Scientist: Which surface of the target does the binder cover?

Colleague: A mostly helical face of a hemerythrin-like metal-binding protein from Chromatiaceae, where nonpolar patches lie among charged side chains. All structures and binding outcomes here are computed, not measured.

Scientist: The target sequence is MTRLLAWHDEWSLNIDVLDAEHRGLIEHLADICHRFGPEASPRRSGDAYALIDALSDLGEAVREHFKREEELMQTVGYEDIAEHRTEHALLMAEYTDQLRRWRAEGIDVFDEEAQDNARDWILDHILGADRDFAKAFHEIEDHLPAPDHPHDVEERSRLNAARRYP

The starting design, a 67-residue minibinder, is MFLLPADEIYRFFSRVAKFLLKKGILSKEDYDKFMSYLKKAYKKAKGKEIDFEEVLEVLKEFVKKNQ

The predicted pose of the binder on its target:
Amino acid sequence: MTRLLAWHDEWSLNIDVLDAEHRGLIEHLADICHRFGPEASPRRSGDAYALIDALSDLGEAVREHFKREEELMQTVGYEDIAEHRTEHALLMAEYTDQLRRWRAEGIDVFDEEAQDNARDWILDHILGADRDFAKAFHEIEDHLPAPDHPHDVEERSRLNAARRYP
Amino acid sequence: MFLLPADEIYRFFSRVAKFLLKKGILSKEDYDKFMSYLKKAYKKAKGKEIDFEEVLEVLKEFVKKNQ
Repeated sequence: MTRLLAWHDEWSLNIDVLDAEHRGLIEHLADICHRFGPEASPRRSGDAYALIDALSDLGEAVREHFKREEELMQTVGYEDIAEHRTEHALLMAEYTDQLRRWRAEGIDVFDEEAQDNARDWILDHILGADRDFAKAFHEIEDHLPAPDHPHDVEERSRLNAARRYP
Repeated sequence: MFLLPADEIYRFFSRVAKFLLKKGILSKEDYDKFMSYLKKAYKKAKGKEIDFEEVLEVLKEFVKKNQ
């Protein structure tokens, strides 16, 4: 039986933007599992490569996620960004090789073993180097006041505008 | 393009901007200018979504100015 793939709170980095990206990747994989798994509804596609195309799209979504993470890390001056980029490169190389093997085998069912491998590949990213970045980010955040709630910011701006002449 | 809820973008980039100010990577003047941009972007979003990549690109321009 395919395990239910759902977001777990233990995977949170307590960084809303990164958690949202990671949750989106988990949901993307879950959609592929649902559409192409062994218990999926009868497929009606005439495209023999539909599963492979879906897995390729997932890989590109992950590559774009890595790019955004690295740009953020560079912007904030994260000290271990070189190690993090190396991990991203190794993970992408692993997925690219796996996708080539799946394409050569002509898979059209996303079986439990393949699903487990894909899930573990995503989790290696979330539970690996991203936790190191999150730890560094949180150590600094503990010294900052909480940001104003966006509603409070909008209300303050409205009040300030009302006080000014034109 | 990577759209996220406006509340999440505002909260996150406020935290990042304060971090950069504390580390001296942003001047107080550039911090204030970025926060003004961010408040305007939030207001323009009308409670919907803001593009993460667009906001990050703007922040990167301020960071480059201080190098």

The first round changes the binder's Phe2, in a loop against target Glu21 and Arg68; Phe19 and Leu20, in the first helix against Val76, with Phe19 also on Ile140; and Tyr42, in the second helix against Pro150. Do Phe2His, Phe19Trp, Leu20His and Tyr42Gln strengthen binding?

Colleague: No, predicted binding is far weaker, and no reliable pose emerges. Three packing residues become more polar and another grows, so the cause can't be singled out.

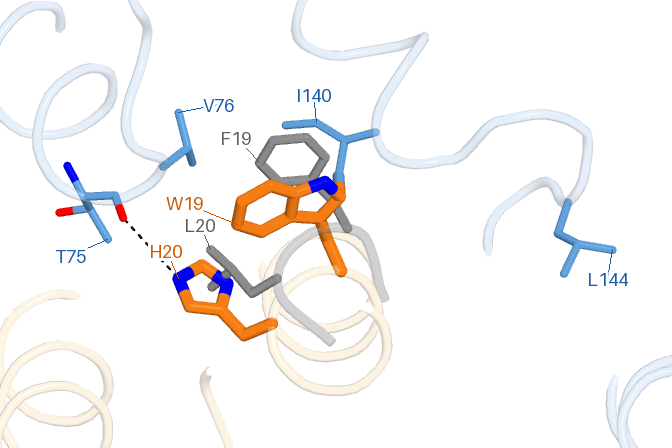
Phe19Trp and Leu20His near Thr75, Val76, Ile140 and Leu144, with old side chains gray, new ones orange and target residues blue. Only one of the repeated predictions is pictured each time, with dashes for its possible hydrogen bonds; the description keeps to bonds found in a majority of the models.

Scientist: Rate Arg11Tyr, Phe19Tyr, Leu20Glu and Lys60Glu: help, hurt or neutral? The binder's Arg11 forms a salt bridge with target Asp16, Lys60 touches Thr75, and Phe19 and Leu20 cover Val76.

Colleague: They hurt in the prediction, leaving the pose uncertain. Losing the bridge and placing a charge beside nonpolar Val76 are both plausible costs.

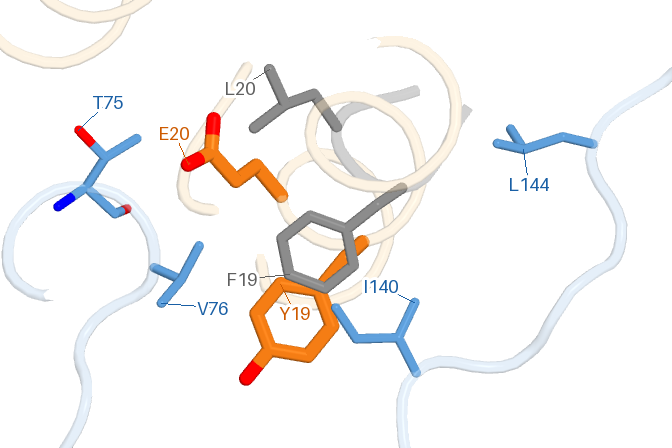
Phe19Tyr and Leu20Glu near target Thr75, Val76, Ile140 and Leu144.

Scientist: Glu53, in the binder's third helix, pairs with target Arg68 but lies near negatively charged Glu64. Does Glu53Asp make a weaker binder?

Colleague: Not weaker; it is predicted to be stronger and becomes the running best. The shorter aspartate keeps the bridge without approaching Glu64, which probably relieves repulsion.

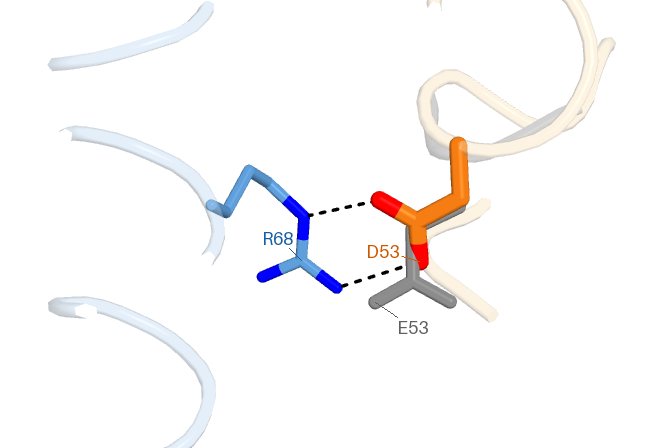
Glu53Asp beside target Arg68.

Scientist: Are Phe2Trp, Asp7Leu, Phe19Tyr and Leu59Val likely to hurt? The binder's Phe2 meets target Glu21 and Arg68, Asp7 grazes His151, Phe19 covers Val76 and Ile140, and Leu59 meets Thr75.

Colleague: Yes, they likely hurt badly, and the binder has no dependable placement. Tryptophan may crowd its site, or valine may fall short of Thr75, but neither is tested alone.

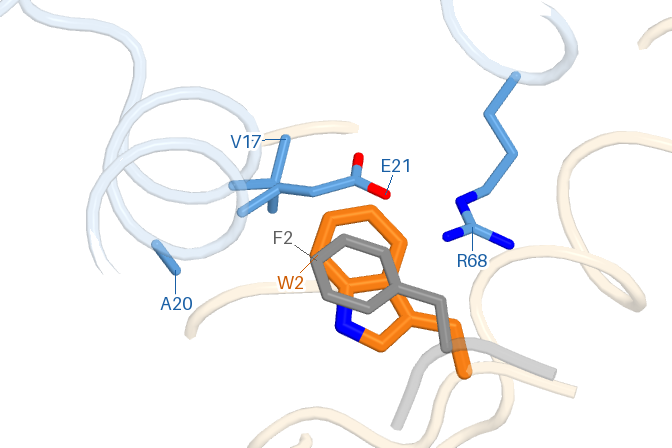
Phe2Trp near target Val17, Ala20, Glu21 and Arg68.

Scientist: Does Phe2His alone, replacing the ring against target Glu21 and Arg68, strengthen binding?

Colleague: No, modelled binding gets weaker. Histidine keeps both contacts and adds a hydrogen bond to Glu21, but the pose shifts and the binder's Phe12 leaves target Phe137. The larger nonpolar ring seems worth more than that hydrogen bond.

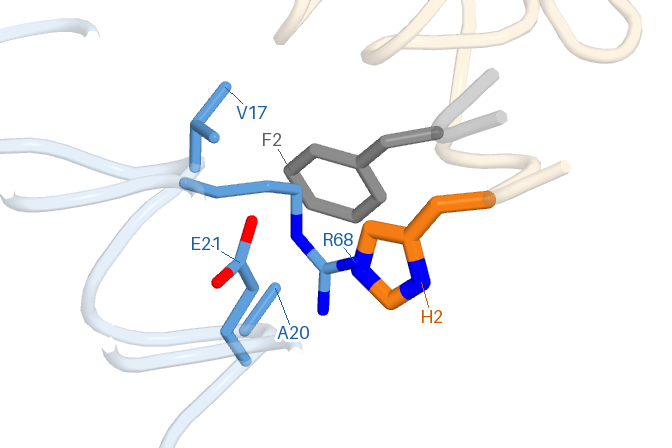
Phe2His near target Val17, Ala20, Glu21 and Arg68.

Scientist: Rate Arg15Phe, Lys22Asp, Glu29Lys and Asp51Asn. In the binder's first helix, Arg15 rests on target Phe137 and pairs with Glu141, while Lys22 skims His143. The other two make no lasting contact.

Colleague: The prediction is that they hurt. Phe15 trades the bridge for added packing on target Ile140 and Leu144, and Asp22 also reaches Leu144. But the binder moves, taking its Val16 off Phe137. These contacts don't reveal which change is responsible.

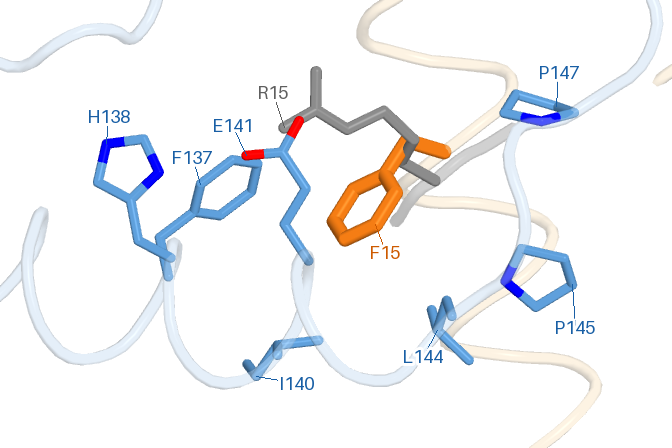
Arg15Phe near target Phe137, Ile140, Glu141 and Leu144.

Scientist: Do Arg11Phe, Tyr42Val, Phe52Met and Lys60Met weaken binding? The binder's Arg11 and Lys60 pair with target Asp16 and Glu71, Tyr42 meets Pro150, and Phe52 lies on Val17 and Arg68.

Colleague: Yes, predicted binding is much weaker. The methionines still touch the target, but both bridges vanish, and Phe11 and Val42 find no stable partner. The pose shifts, pulling the binder's Phe19 and Leu20 off Val76. Several anchors probably go at once.

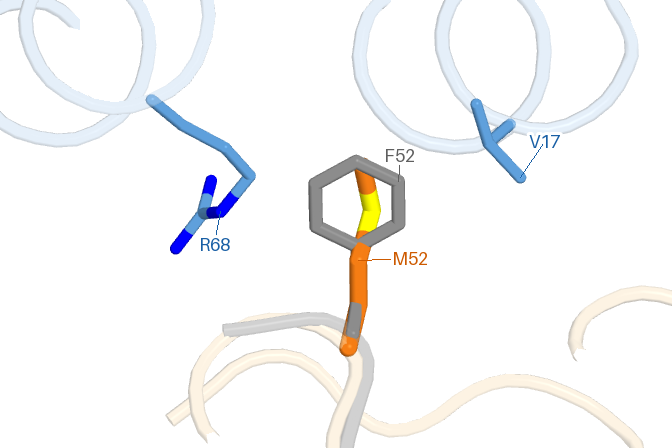
Phe52Met near target Val17 and Arg68, with the old binder laid onto the new pose.

Scientist: Is Leu20Lys, at the binder's contact with target Val76, likely to hurt?

Colleague: Yes, it is expected to hurt severely, with no trustworthy pose. A charge probably sits poorly against this nonpolar patch. The earlier histidine and glutamate variants fit that reading, though they include other changes.

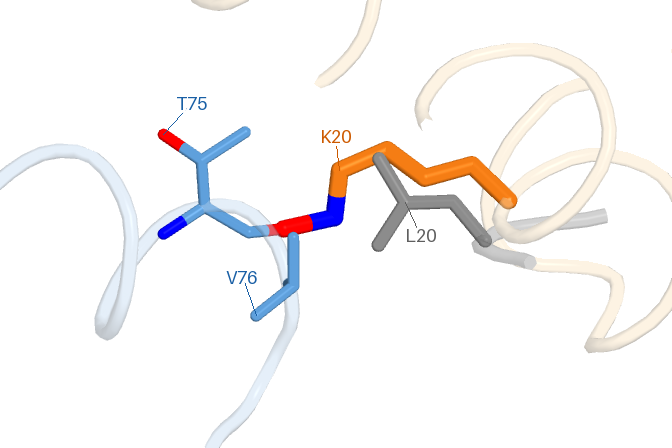
Leu20Lys beside target Thr75 and Val76.

Scientist: Do Lys18Arg, Lys22Gln, Phe52Tyr and Leu56Met strengthen binding? The binder's lysines only brush target Pro145 and His143. In its third helix, Phe52 covers Val17 and Arg68, and Leu56 covers Glu71, Leu72 and Thr75.

Colleague: Yes, predicted binding strengthens, and all four enter the running best. Arg18 lies along the target loop at Leu144, Ala146 and Pro147, hydrogen bonding to the Pro145 backbone. Gln22 reaches Ile140 and Leu144, Tyr52 keeps the old ring's partners, and Met56 gives up Thr75. The added grip around the loop may explain the gain, but no change is isolated.

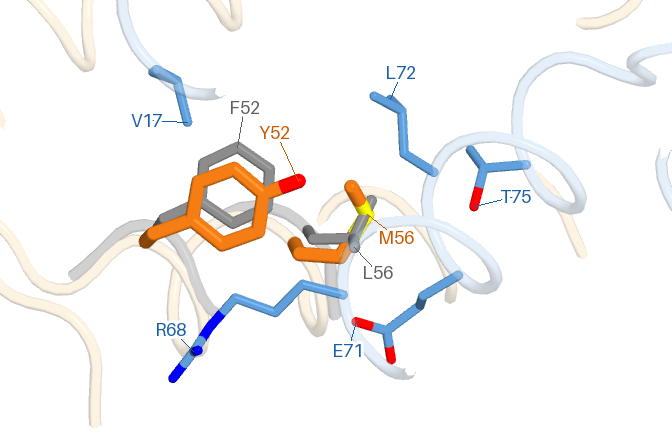
Leu56Met and Phe52Tyr near target Val17, Arg68, Glu71, Leu72 and Thr75.

Scientist: Rate Phe19Tyr with Met56Leu. The binder's Phe19 touches target Val76, Phe137 and Ile140, and Met56 touches Glu71 and Leu72.

Colleague: Neutral in the prediction, so the running best stays. Tyr19 loses Phe137, while Leu56 exchanges Leu72 for Thr75. Both positions appear to have some latitude, unless their effects cancel.

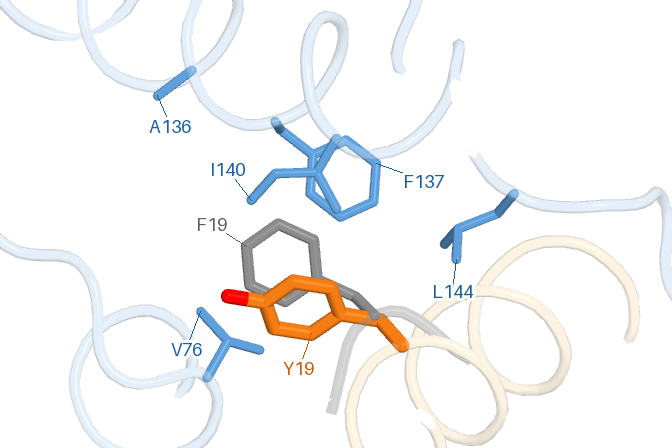
Phe19Tyr near target Val76, Phe137 and Ile140.

Scientist: Glu8, early in the binder's first helix, has only glancing contact with target Asp16, Val17 and Ala20. Does Glu8Leu weaken binding?

Colleague: Not weaker, just about equivalent as modelled, and it isn't kept. Leucine settles against Asp16 and Val17, but the binder's Tyr10 and Tyr42 leave target Pro150, and its Arg18 leaves Pro147. Gains and losses may balance.

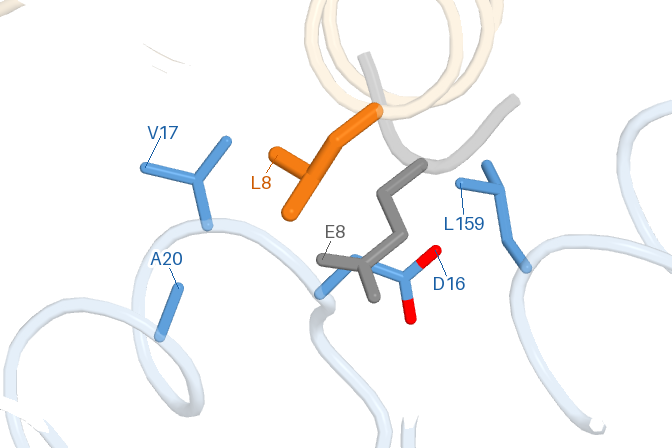
Glu8Leu near target Asp16, Val17 and Ala20.

Scientist: Are Leu4Phe and Ile25Lys likely to hurt? Leu4, on a binder strand, contacts target Val17, and Ile25, in a loop, grazes Thr75 and Val76.

Colleague: Yes, they likely hurt. Phe4 adds target Ala20 and Lys25 leans on Val76, but the binder's Asp53 loses its bridge to Arg68. That loss, or another charge beside Val76, could be the cost.

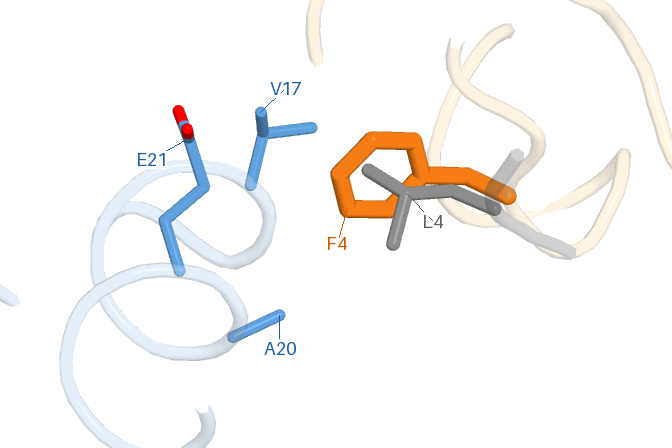
Leu4Phe near target Val17, Ala20 and Glu21.

Scientist: Do Arg15Phe and Phe19His strengthen binding? The binder's Arg15 now contacts target Phe137, His138 and Glu141, and Phe19 touches Val76, Phe137 and Ile140.

Colleague: Yes, the pair is predicted to bind better and joins the running best. Phe15 covers Phe137 and Ile140, while His19 retains Val76 and Ile140. Nonpolar packing may make up for the lost Glu141 bridge. Arg15Phe also appears in an earlier losing set, so the accompanying changes seem to matter.

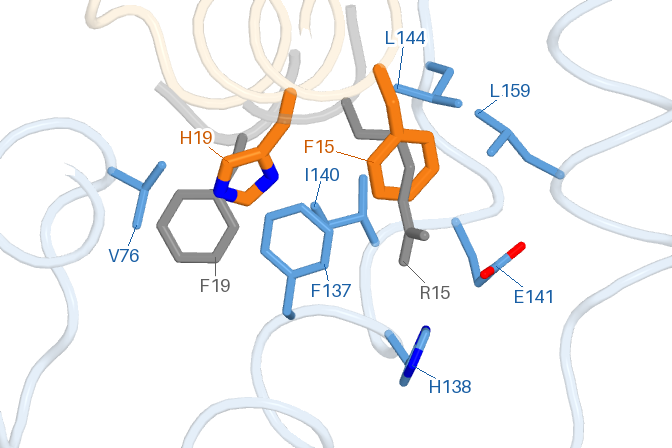
Arg15Phe and Phe19His near target Val76, Phe137, Ile140 and Glu141.

Scientist: Rate Phe15Ile, replacing that ring on target Phe137 and Ile140.

Colleague: It helps in the prediction and is carried forward. Ile15 touches Phe137 and Glu141. As the pose adjusts, the binder's Val16 gains target Val76 and its Leu59 leaves Thr75. The smaller side chain may let the helix seat better.

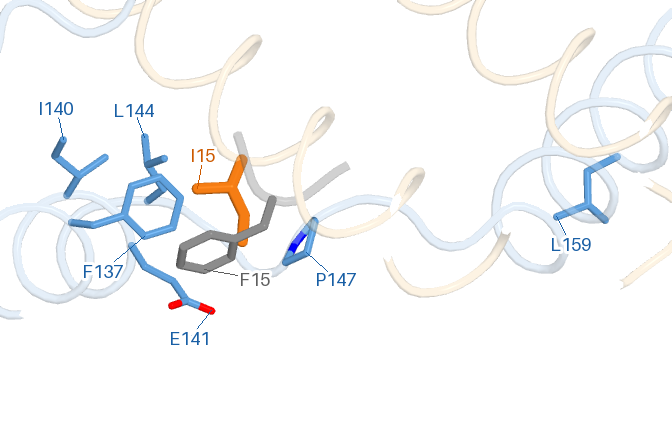
Phe15Ile near target Phe137, Ile140 and Glu141.

Scientist: Do Phe2Ala, Leu4Val, Arg11Met and Phe12Leu weaken binding? The binder's Phe2 covers target Ala20, Glu21 and Arg68, Leu4 meets Val17, Arg11 pairs with Asp16, and Phe12 sits among Ile15, Val17, Leu72 and Phe137.

Colleague: Yes, computed binding is far weaker, without a credible pose. Shrinking three nonpolar side chains while removing a salt bridge probably strips away too much support.

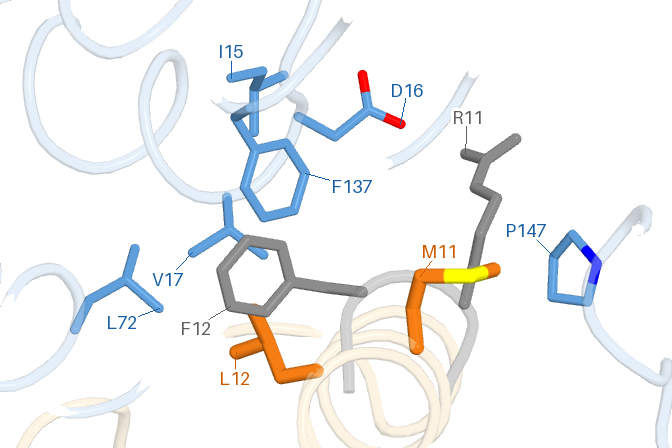
Phe12Leu and Arg11Met near target Ile15, Asp16, Val17, Leu72 and Phe137, with the variant laid onto the earlier pose.

Scientist: Val63, in the binder's third helix, has no persistent target contact. Is Val63Ile likely to hurt?

Colleague: No, the interaction probably stays about the same, so valine remains. The pose shifts, but isoleucine only brushes target Thr75, apparently too lightly to matter.

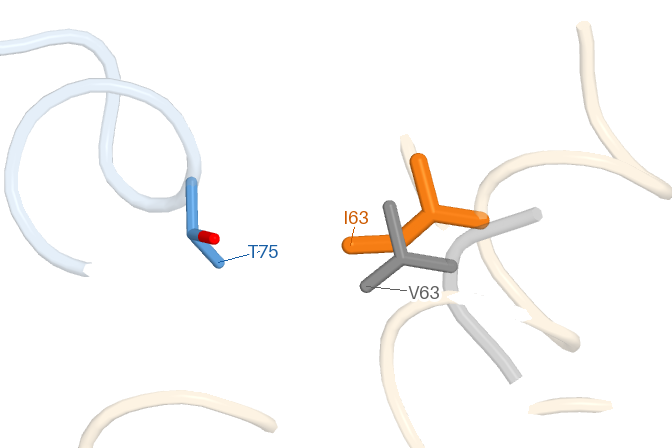
Val63Ile beside target Thr75.

Scientist: Which design is best overall?

Colleague: The one carrying Arg15Ile, Lys18Arg, Phe19His, Lys22Gln, Phe52Tyr, Glu53Asp and Leu56Met. It is predicted to bind far better than the start, with a confidently modelled interface.

Its sequence is MFLLPADEIYRFFSIVARHLLQKGILSKEDYDKFMSYLKKAYKKAKGKEIDYDEVMEVLKEFVKKNQ

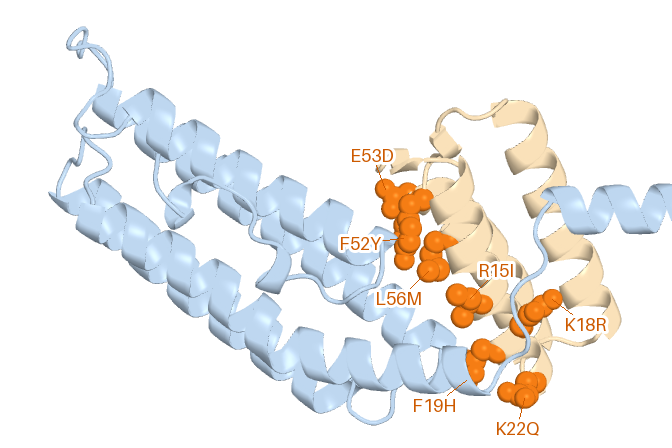
The final complex, with the target pale blue, the binder pale orange and side chains that differ from the start as orange spheres.

Scientist: What does this target want from a binder?

Colleague: The predictions favor nonpolar packing flanked by matched charges. On the binder, single changes support phenylalanine over histidine at position 2 against target Arg68, isoleucine over phenylalanine at 15 against Phe137, leucine over lysine at 20 near Thr75 and Val76, and a short aspartate at 53 pairing with Arg68.

With less direct evidence, they favor the binder's Phe12 in the nonpolar patch around target Leu72, Arg18 along the Pro145 loop, an aromatic ring at 52, and Arg11 and Lys60 pairing with Asp16 and Glu71. Binder position 19 accepts several rings, and His19 hydrogen bonds to the target's Val76 backbone in the best design.

They disfavor charge at binder position 20 and trimming several anchors together. Extra contacts seem to bring little when they displace existing ones.